Q: What chemical problem does this site on Flavicella ribonuclease Z pose?

A: Its largely helical surface mixes hydrophobic side chains with many glutamates, so a nanobody must cover greasy patches while accommodating negative charge. Nothing here is measured: every structure and effect is a prediction.

Q: These are the sequences, each numbered sequentially rather than by an antibody scheme.

Target: MKYAKKETYTIVTPTETSFSAFFEALTKELETLKKDHLFIDFLNSFSVSIEELEGFSEISATHKEQGFSFVIVAEGIDIDALEDETLSIVPTLGEAEDTLEMDNIERDLLGL

Starting nanobody: EVQLVESGGGLVQAGGSLRLSCVASGIDIDKTPMAWYRQPPGNERDWVATIMSKLALYADSVKGRFTVSRDNAKNTLYLQMNSLEPEDTATYYCWDLLRNIWGQGTLVTVSS

Folding the sequences together gives this model.
Amino acid sequence: MKYAKKETYTIVTPTETSFSAFFEALTKELETLKKDHLFIDFLNSFSVSIEELEGFSEISATHKEQGFSFVIVAEGIDIDALEDETLSIVPTLGEAEDTLEMDNIERDLLGL
Amino acid sequence: EVQLVESGGGLVQAGGSLRLSCVASGIDIDKTPMAWYRQPPGNERDWVATIMSKLALYADSVKGRFTVSRDNAKNTLYLQMNSLEPEDTATYYCWDLLRNIWGQGTLVTVSS
Repeated sequence: MKYAKKETYTIVTPTETSFSAFFEALTKELETLKKDHLFIDFLNSFSVSIEELEGFSEISATHKEQGFSFVIVAEGIDIDALEDETLSIVPTLGEAEDTLEMDNIERDLLGL
Repeated sequence: EVQLVESGGGLVQAGGSLRLSCVASGIDIDKTPMAWYRQPPGNERDWVATIMSKLALYADSVKGRFTVSRDNAKNTLYLQMNSLEPEDTATYYCWDLLRNIWGQGTLVTVSS
């Protein structure tokens, strides 16, 4: 995997050819990434299934609990098929930026 | 305090089977993403398998031969290893990937 730091968030992009290899690489870097707002960008990588995306549930929940956004960027996802409604999945990086902005507003309103 | 204790390692003939256990305390294993890694003699730790609440992922070298599972009543993670090969000889570790906590390891030796 590779990542690009932006001013207010970090984009994580798969360089691996499979979800399993990417997911393992990401888990080894969680300690490094735990204080970043994260966009996991699948737009130009392998296809991801609903079951694979739900593999992020615990990581996403822990990351958000620490006060940082966790946004998955992927096209063609049937959101209604997800069992975990707390996952943030959007089809574009622009919508991921909008999600981060809304999350920041919410955190400010809650005094977080 | 979180503690992870591996057991079930030993000497086995090629083609044989073993089941490893990782008993957890201080966490709820049902809600904790867990992994198995192995360290062959004189080598780095290699990923074996990861289990989340809704997904299990495997390294290509063990797919179809190894199965990761949990027993929530015993707060225990398992690794069922079938069709063992000499290349599977290693010390096997369980890992709480969110807390970055490792067990002490259990040695598996596969003889020809």

What does the nanobody mutation Leu97Val do in CDR3?

A: It is predicted to be advantageous and becomes the baseline. Leucine lies against target Thr27 and Ile59, while valine keeps only Thr27. A shorter hydrophobic side chain may fit more comfortably.

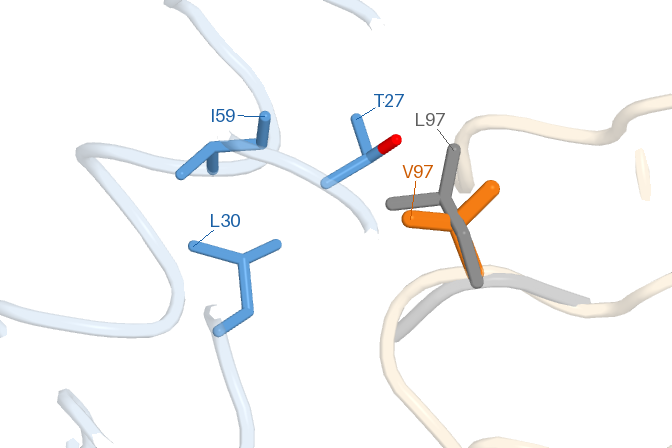
Leu97Val near target Thr27, Leu30 and Ile59, with the old side chain gray, the new one orange and target residues blue. Only one of the repeated predictions is pictured each time, with dashes for its possible hydrogen bonds; the text follows the consensus of the predictions, so the two can differ.

Q: What about Asp28Pro with Thr32Ser in CDR1?

A: The calculation favors the pair, which is carried forward. Position 28 has no stable target contact either way, and position 32 still grazes target Glu58. Binder Pro33 gains packing against target Ile59, while binder Ser53 loses a hydrogen bond to Glu58. The loop may settle better, but neither mutation can be credited alone.

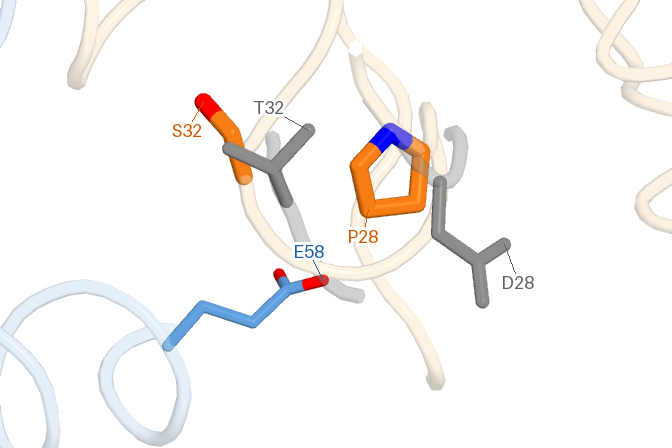
Asp28Pro and Thr32Ser with target Glu58.

Q: And Lys54Tyr with Leu57Phe in CDR2?

A: This design is strongly disfavored. Lysine's salt bridges to target Glu54 and Glu83 give way to glancing tyrosine contacts. Phenylalanine retains leucine's target partners, though binder Trp47 loses target Ser20. Lost charge pairing is a plausible cause.

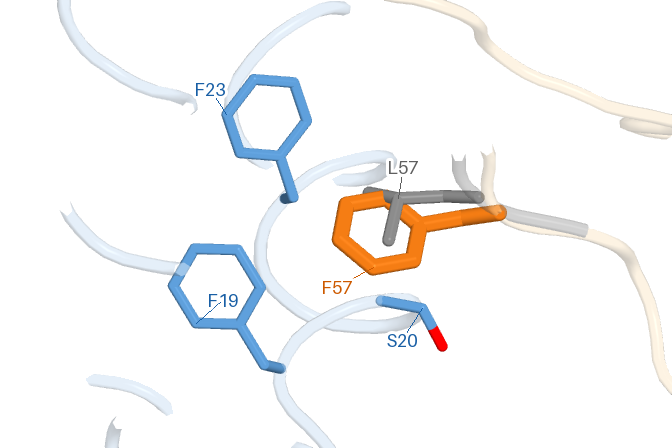
Leu57Phe beside target Phe19, Ser20 and Phe23.

Q: How do Met52Val and Ser53Arg fare in CDR2?

A: They are predicted to be very damaging, leaving no reliable binding mode. Methionine rests on target Phe23 and Gly55, which valine may not reach, and arginine may crowd the space beside target Glu58.

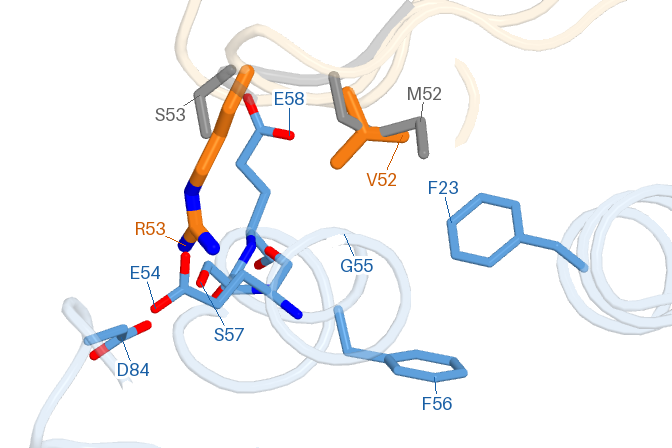
Met52Val and Ser53Arg laid onto the earlier pose, near target Phe23, Gly55 and Glu58.

Q: What follows from Asp30Tyr with Ser32Arg in CDR1?

A: The calculation strongly disfavors them. Tyrosine loses aspartate's faint contact with target Glu58, which arginine, like serine, only brushes. Binder Pro33 and Leu98 lose packing on target Ile59 and Thr62 respectively, suggesting that added bulk disturbs the neighbors.

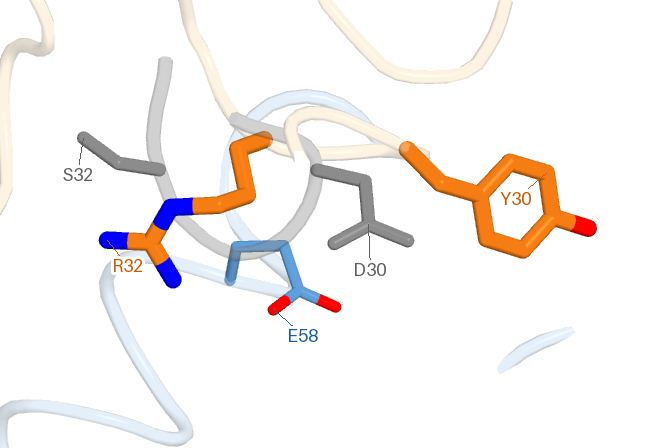
Asp30Tyr and Ser32Arg with target Glu58.

Q: And Ser32Tyr with Leu57Tyr?

A: The pair is predicted to be highly damaging, and the nanobody docks differently. Position 57 leaves target Phe19, Ser20 and Phe23 for Glu106, Leu109 and Leu110, hydrogen bonding to Glu106. Position 32 trades target Glu58 for a light touch on target Asp98. The original site may lack room for one or both rings.

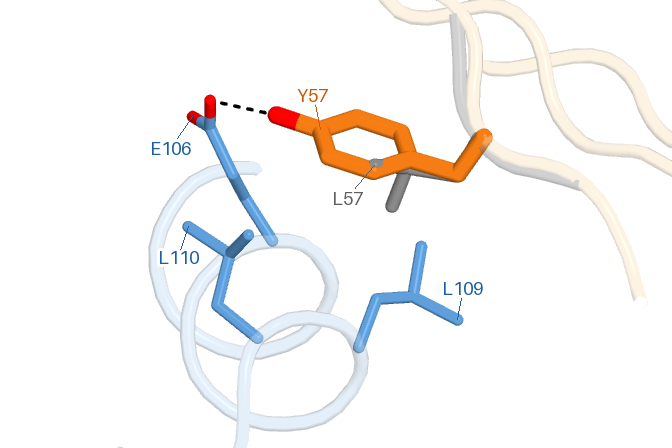
Leu57Tyr near target Glu106, Leu109 and Leu110, with the old binder laid onto the new pose.

Q: What does Lys31Ala do in CDR1?

A: It is predicted to be tolerated, without displacing the baseline. Lysine only skims target Glu58 and Thr62, and alanine still skims Glu58, so this charge seems dispensable.

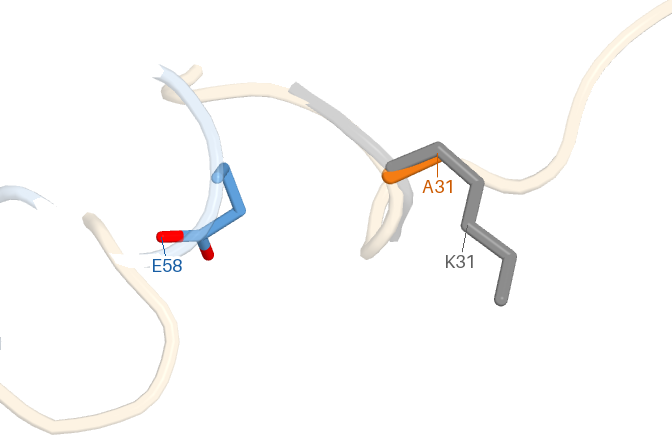
Lys31Ala with target Glu58.

Q: What about Lys54Arg with Leu55Val in CDR2?

A: This combination is disfavored. Arginine keeps both salt bridges, to target Glu54 and Glu83, and adds packing. Valine retains only Glu51 from leucine's light contacts with target Phe19, Glu51, Glu52 and Gly55. Reduced coverage could be responsible, though arginine may contribute.

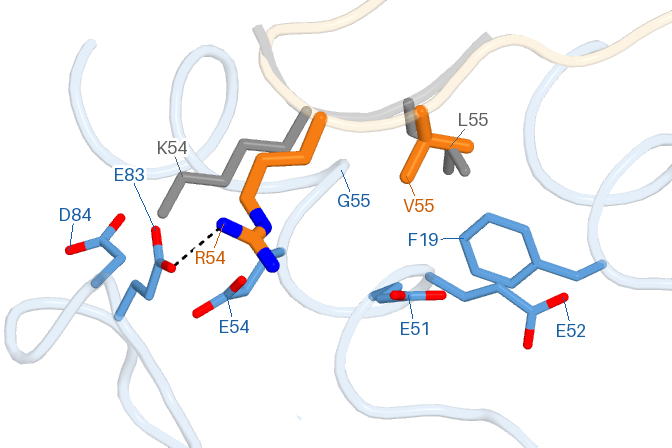
Lys54Arg and Leu55Val near target Phe19, Glu51, Glu54 and Glu83.

Q: And Leu55Pro?

A: The predicted damage is large, and no dependable pose emerges. Proline lacks leucine's reach toward target Phe19 and restricts the backbone, which may distort CDR2.

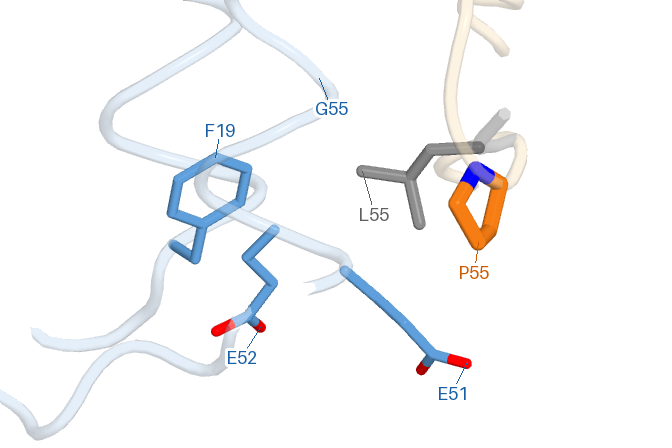
Leu55Pro laid onto the earlier pose, near target Phe19, Glu51, Glu52 and Gly55.

Q: How does Lys31Arg with Ser53Gly compare?

A: The calculation disfavors it. Arginine turns a faint contact with target Glu58 into packing and a salt bridge, while glycine loses serine's touch on that residue. Glycine may loosen CDR2; either way, an extra salt bridge does not guarantee improvement.

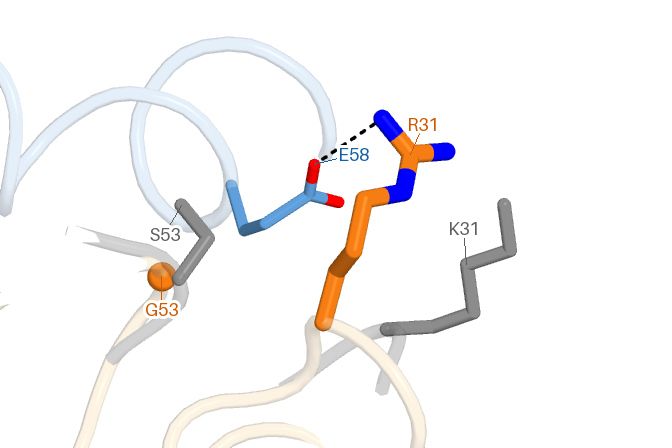
Lys31Arg and Ser53Gly with target Glu58, the old binder laid onto the new pose.

Q: What happens with Val97Asn in CDR3?

A: It is strongly disfavored. Asparagine keeps valine's packing on target Thr27 and adds a hydrogen bond to its backbone. That bond probably fails to repay the cost of stripping water from an amide.

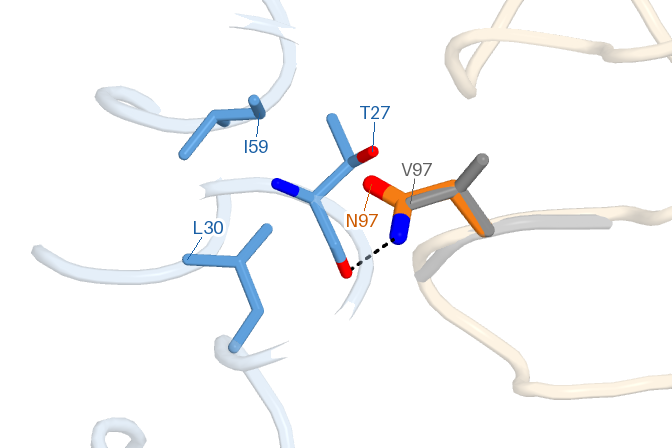
Val97Asn near target Thr27, Leu30 and Ile59.

Q: And Leu55Met?

A: Methionine is predicted to be tolerated, and the baseline stays. It packs against target Glu52 in place of leucine's scattered light contacts, so another long, nonpolar side chain apparently serves.

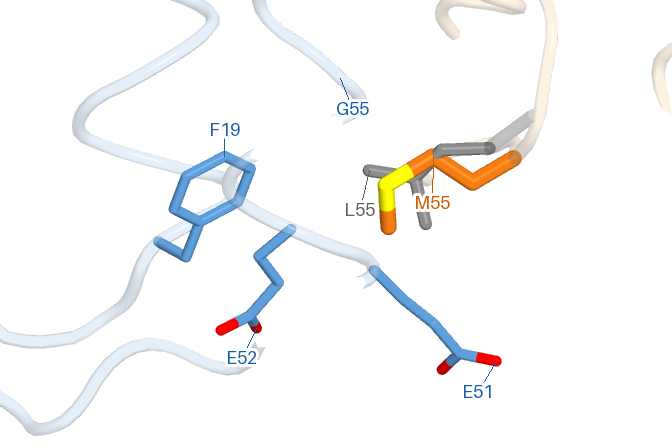
Leu55Met near target Phe19, Glu51, Glu52 and Gly55.

Q: What of Asp30Asn in CDR1?

A: The calculation is indifferent, so aspartate remains. Both residues merely graze target Glu58, perhaps too lightly for removing the negative charge to matter.

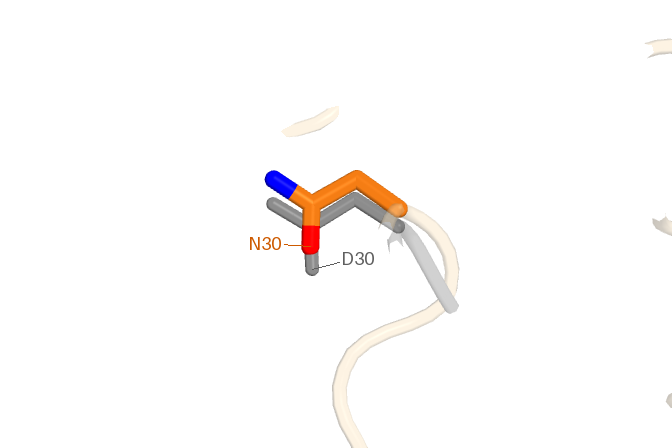
Asp30Asn, with no target residue close enough to be drawn.

Q: And Ser32Ile with Ser53Gly?

A: Together they are predicted to be severely damaging. Isoleucine brushes target Glu58 as serine does, glycine loses that contact, and binder Lys31 now packs there. These small shifts do not explain so large a decline.

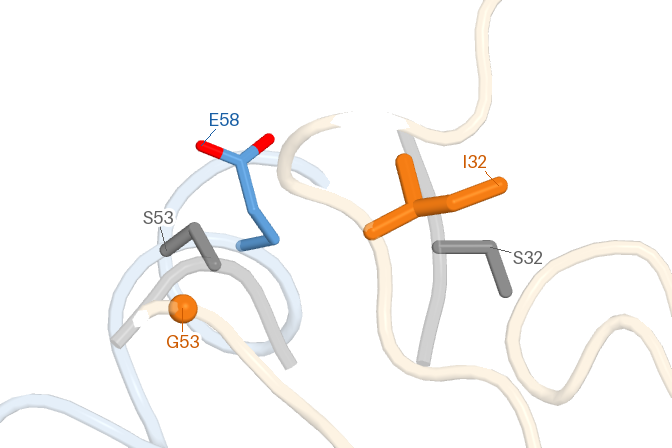
Ser32Ile and Ser53Gly with target Glu58.

Q: What about Pro33Val in CDR1 with Ala56Ile in CDR2?

A: This design is favored and becomes the baseline. Valine touches target Glu58 and Ile59 lightly, where proline packs on Ile59; position 56 has no lasting target contact either way. Binder Ser53 regains its hydrogen bond to Glu58, and binder Tyr37 and Lys54 gain packing on target Glu24 and Glu83 respectively, although binder Leu98 loses target Thr62. The benefit looks indirect and cannot be assigned to either mutation.

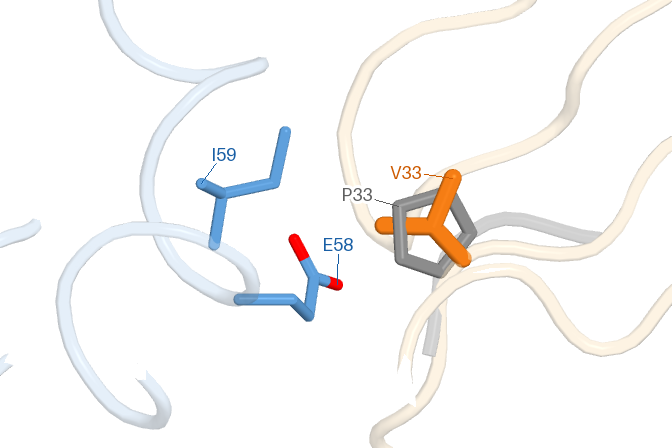
Pro33Val beside target Glu58 and Ile59.

Q: How do Lys54Arg and Leu55Lys fare?

A: The calculation strongly disfavors them and finds no convincing pose. In the baseline, binder Lys54 pairs with target Glu83, and binder Leu55 packs on target Phe19, Glu52 and Gly55. Arginine keeps its salt bridges alongside Val55, so charge at position 55 is the likelier problem.

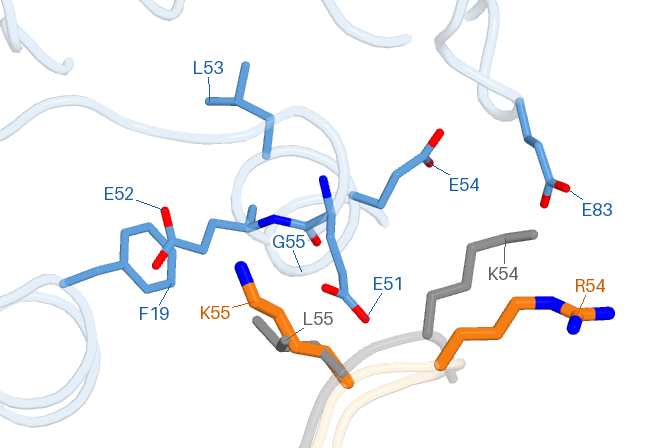
Lys54Arg and Leu55Lys laid onto the earlier pose, near target Phe19, Glu52, Glu54 and Glu83.

Q: And Val33Thr with Leu55Asp?

A: Heavy damage is predicted, again without a trustworthy pose. Aspartate would replace leucine's packing with negative charge near target Glu51 and Glu52, probably causing repulsion. Threonine's added polarity near target Ile59 may also matter.

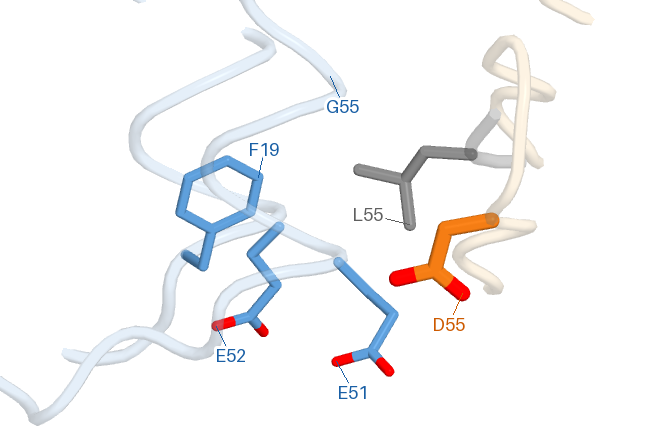
Leu55Asp near target Phe19, Glu51, Glu52 and Gly55.

Q: What does Lys31Ala do on this baseline?

A: It is again predicted to be tolerated and is not kept. Lysine and alanine both make only marginal contact with target Glu58.

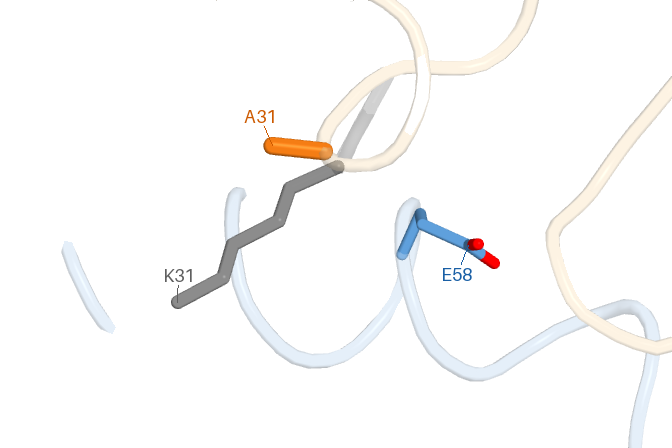
Lys31Ala with target Glu58.

Q: Which design is best overall?

A: The one combining Asp28Pro, Thr32Ser, Pro33Val, Ala56Ile and Leu97Val. The calculation favors it greatly over the start and models its interface with confidence.

Final nanobody: EVQLVESGGGLVQAGGSLRLSCVASGIPIDKSVMAWYRQPPGNERDWVATIMSKLILYADSVKGRFTVSRDNAKNTLYLQMNSLEPEDTATYYCWDVLRNIWGQGTLVTVSS

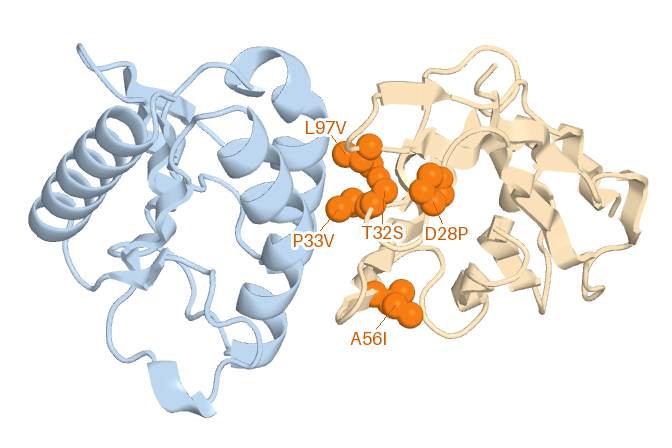
The final complex, target pale blue and binder pale orange, with side chains that differ from the start as orange spheres.

Q: What does this target want from a binder?

A: The predictions favor a hydrophobic center with polar partners for the glutamates. Binder Met52, Leu55 and Leu57 cover the patch around target Phe19, Phe23 and Gly55, with leucine or methionine suiting position 55. Binder Trp95 and a compact, nonpolar Val97 rest on target Thr27, and binder Leu98 on target Glu58 and Ile59.

Binder Ser53 hydrogen bonds to target Glu58, and the positive charge of binder Lys54 pairs with target Glu83. In the framework, Tyr37 hydrogen bonds to target Glu24 while Trp47 packs alongside, though neither is varied here.

The predictions argue against proline at binder position 55 and asparagine at 97. Less certainly, because the mutations come in pairs, they discourage charge at 55, bulk at 32, aromatic rings at 54 or 57, and replacing Met52 or Ser53.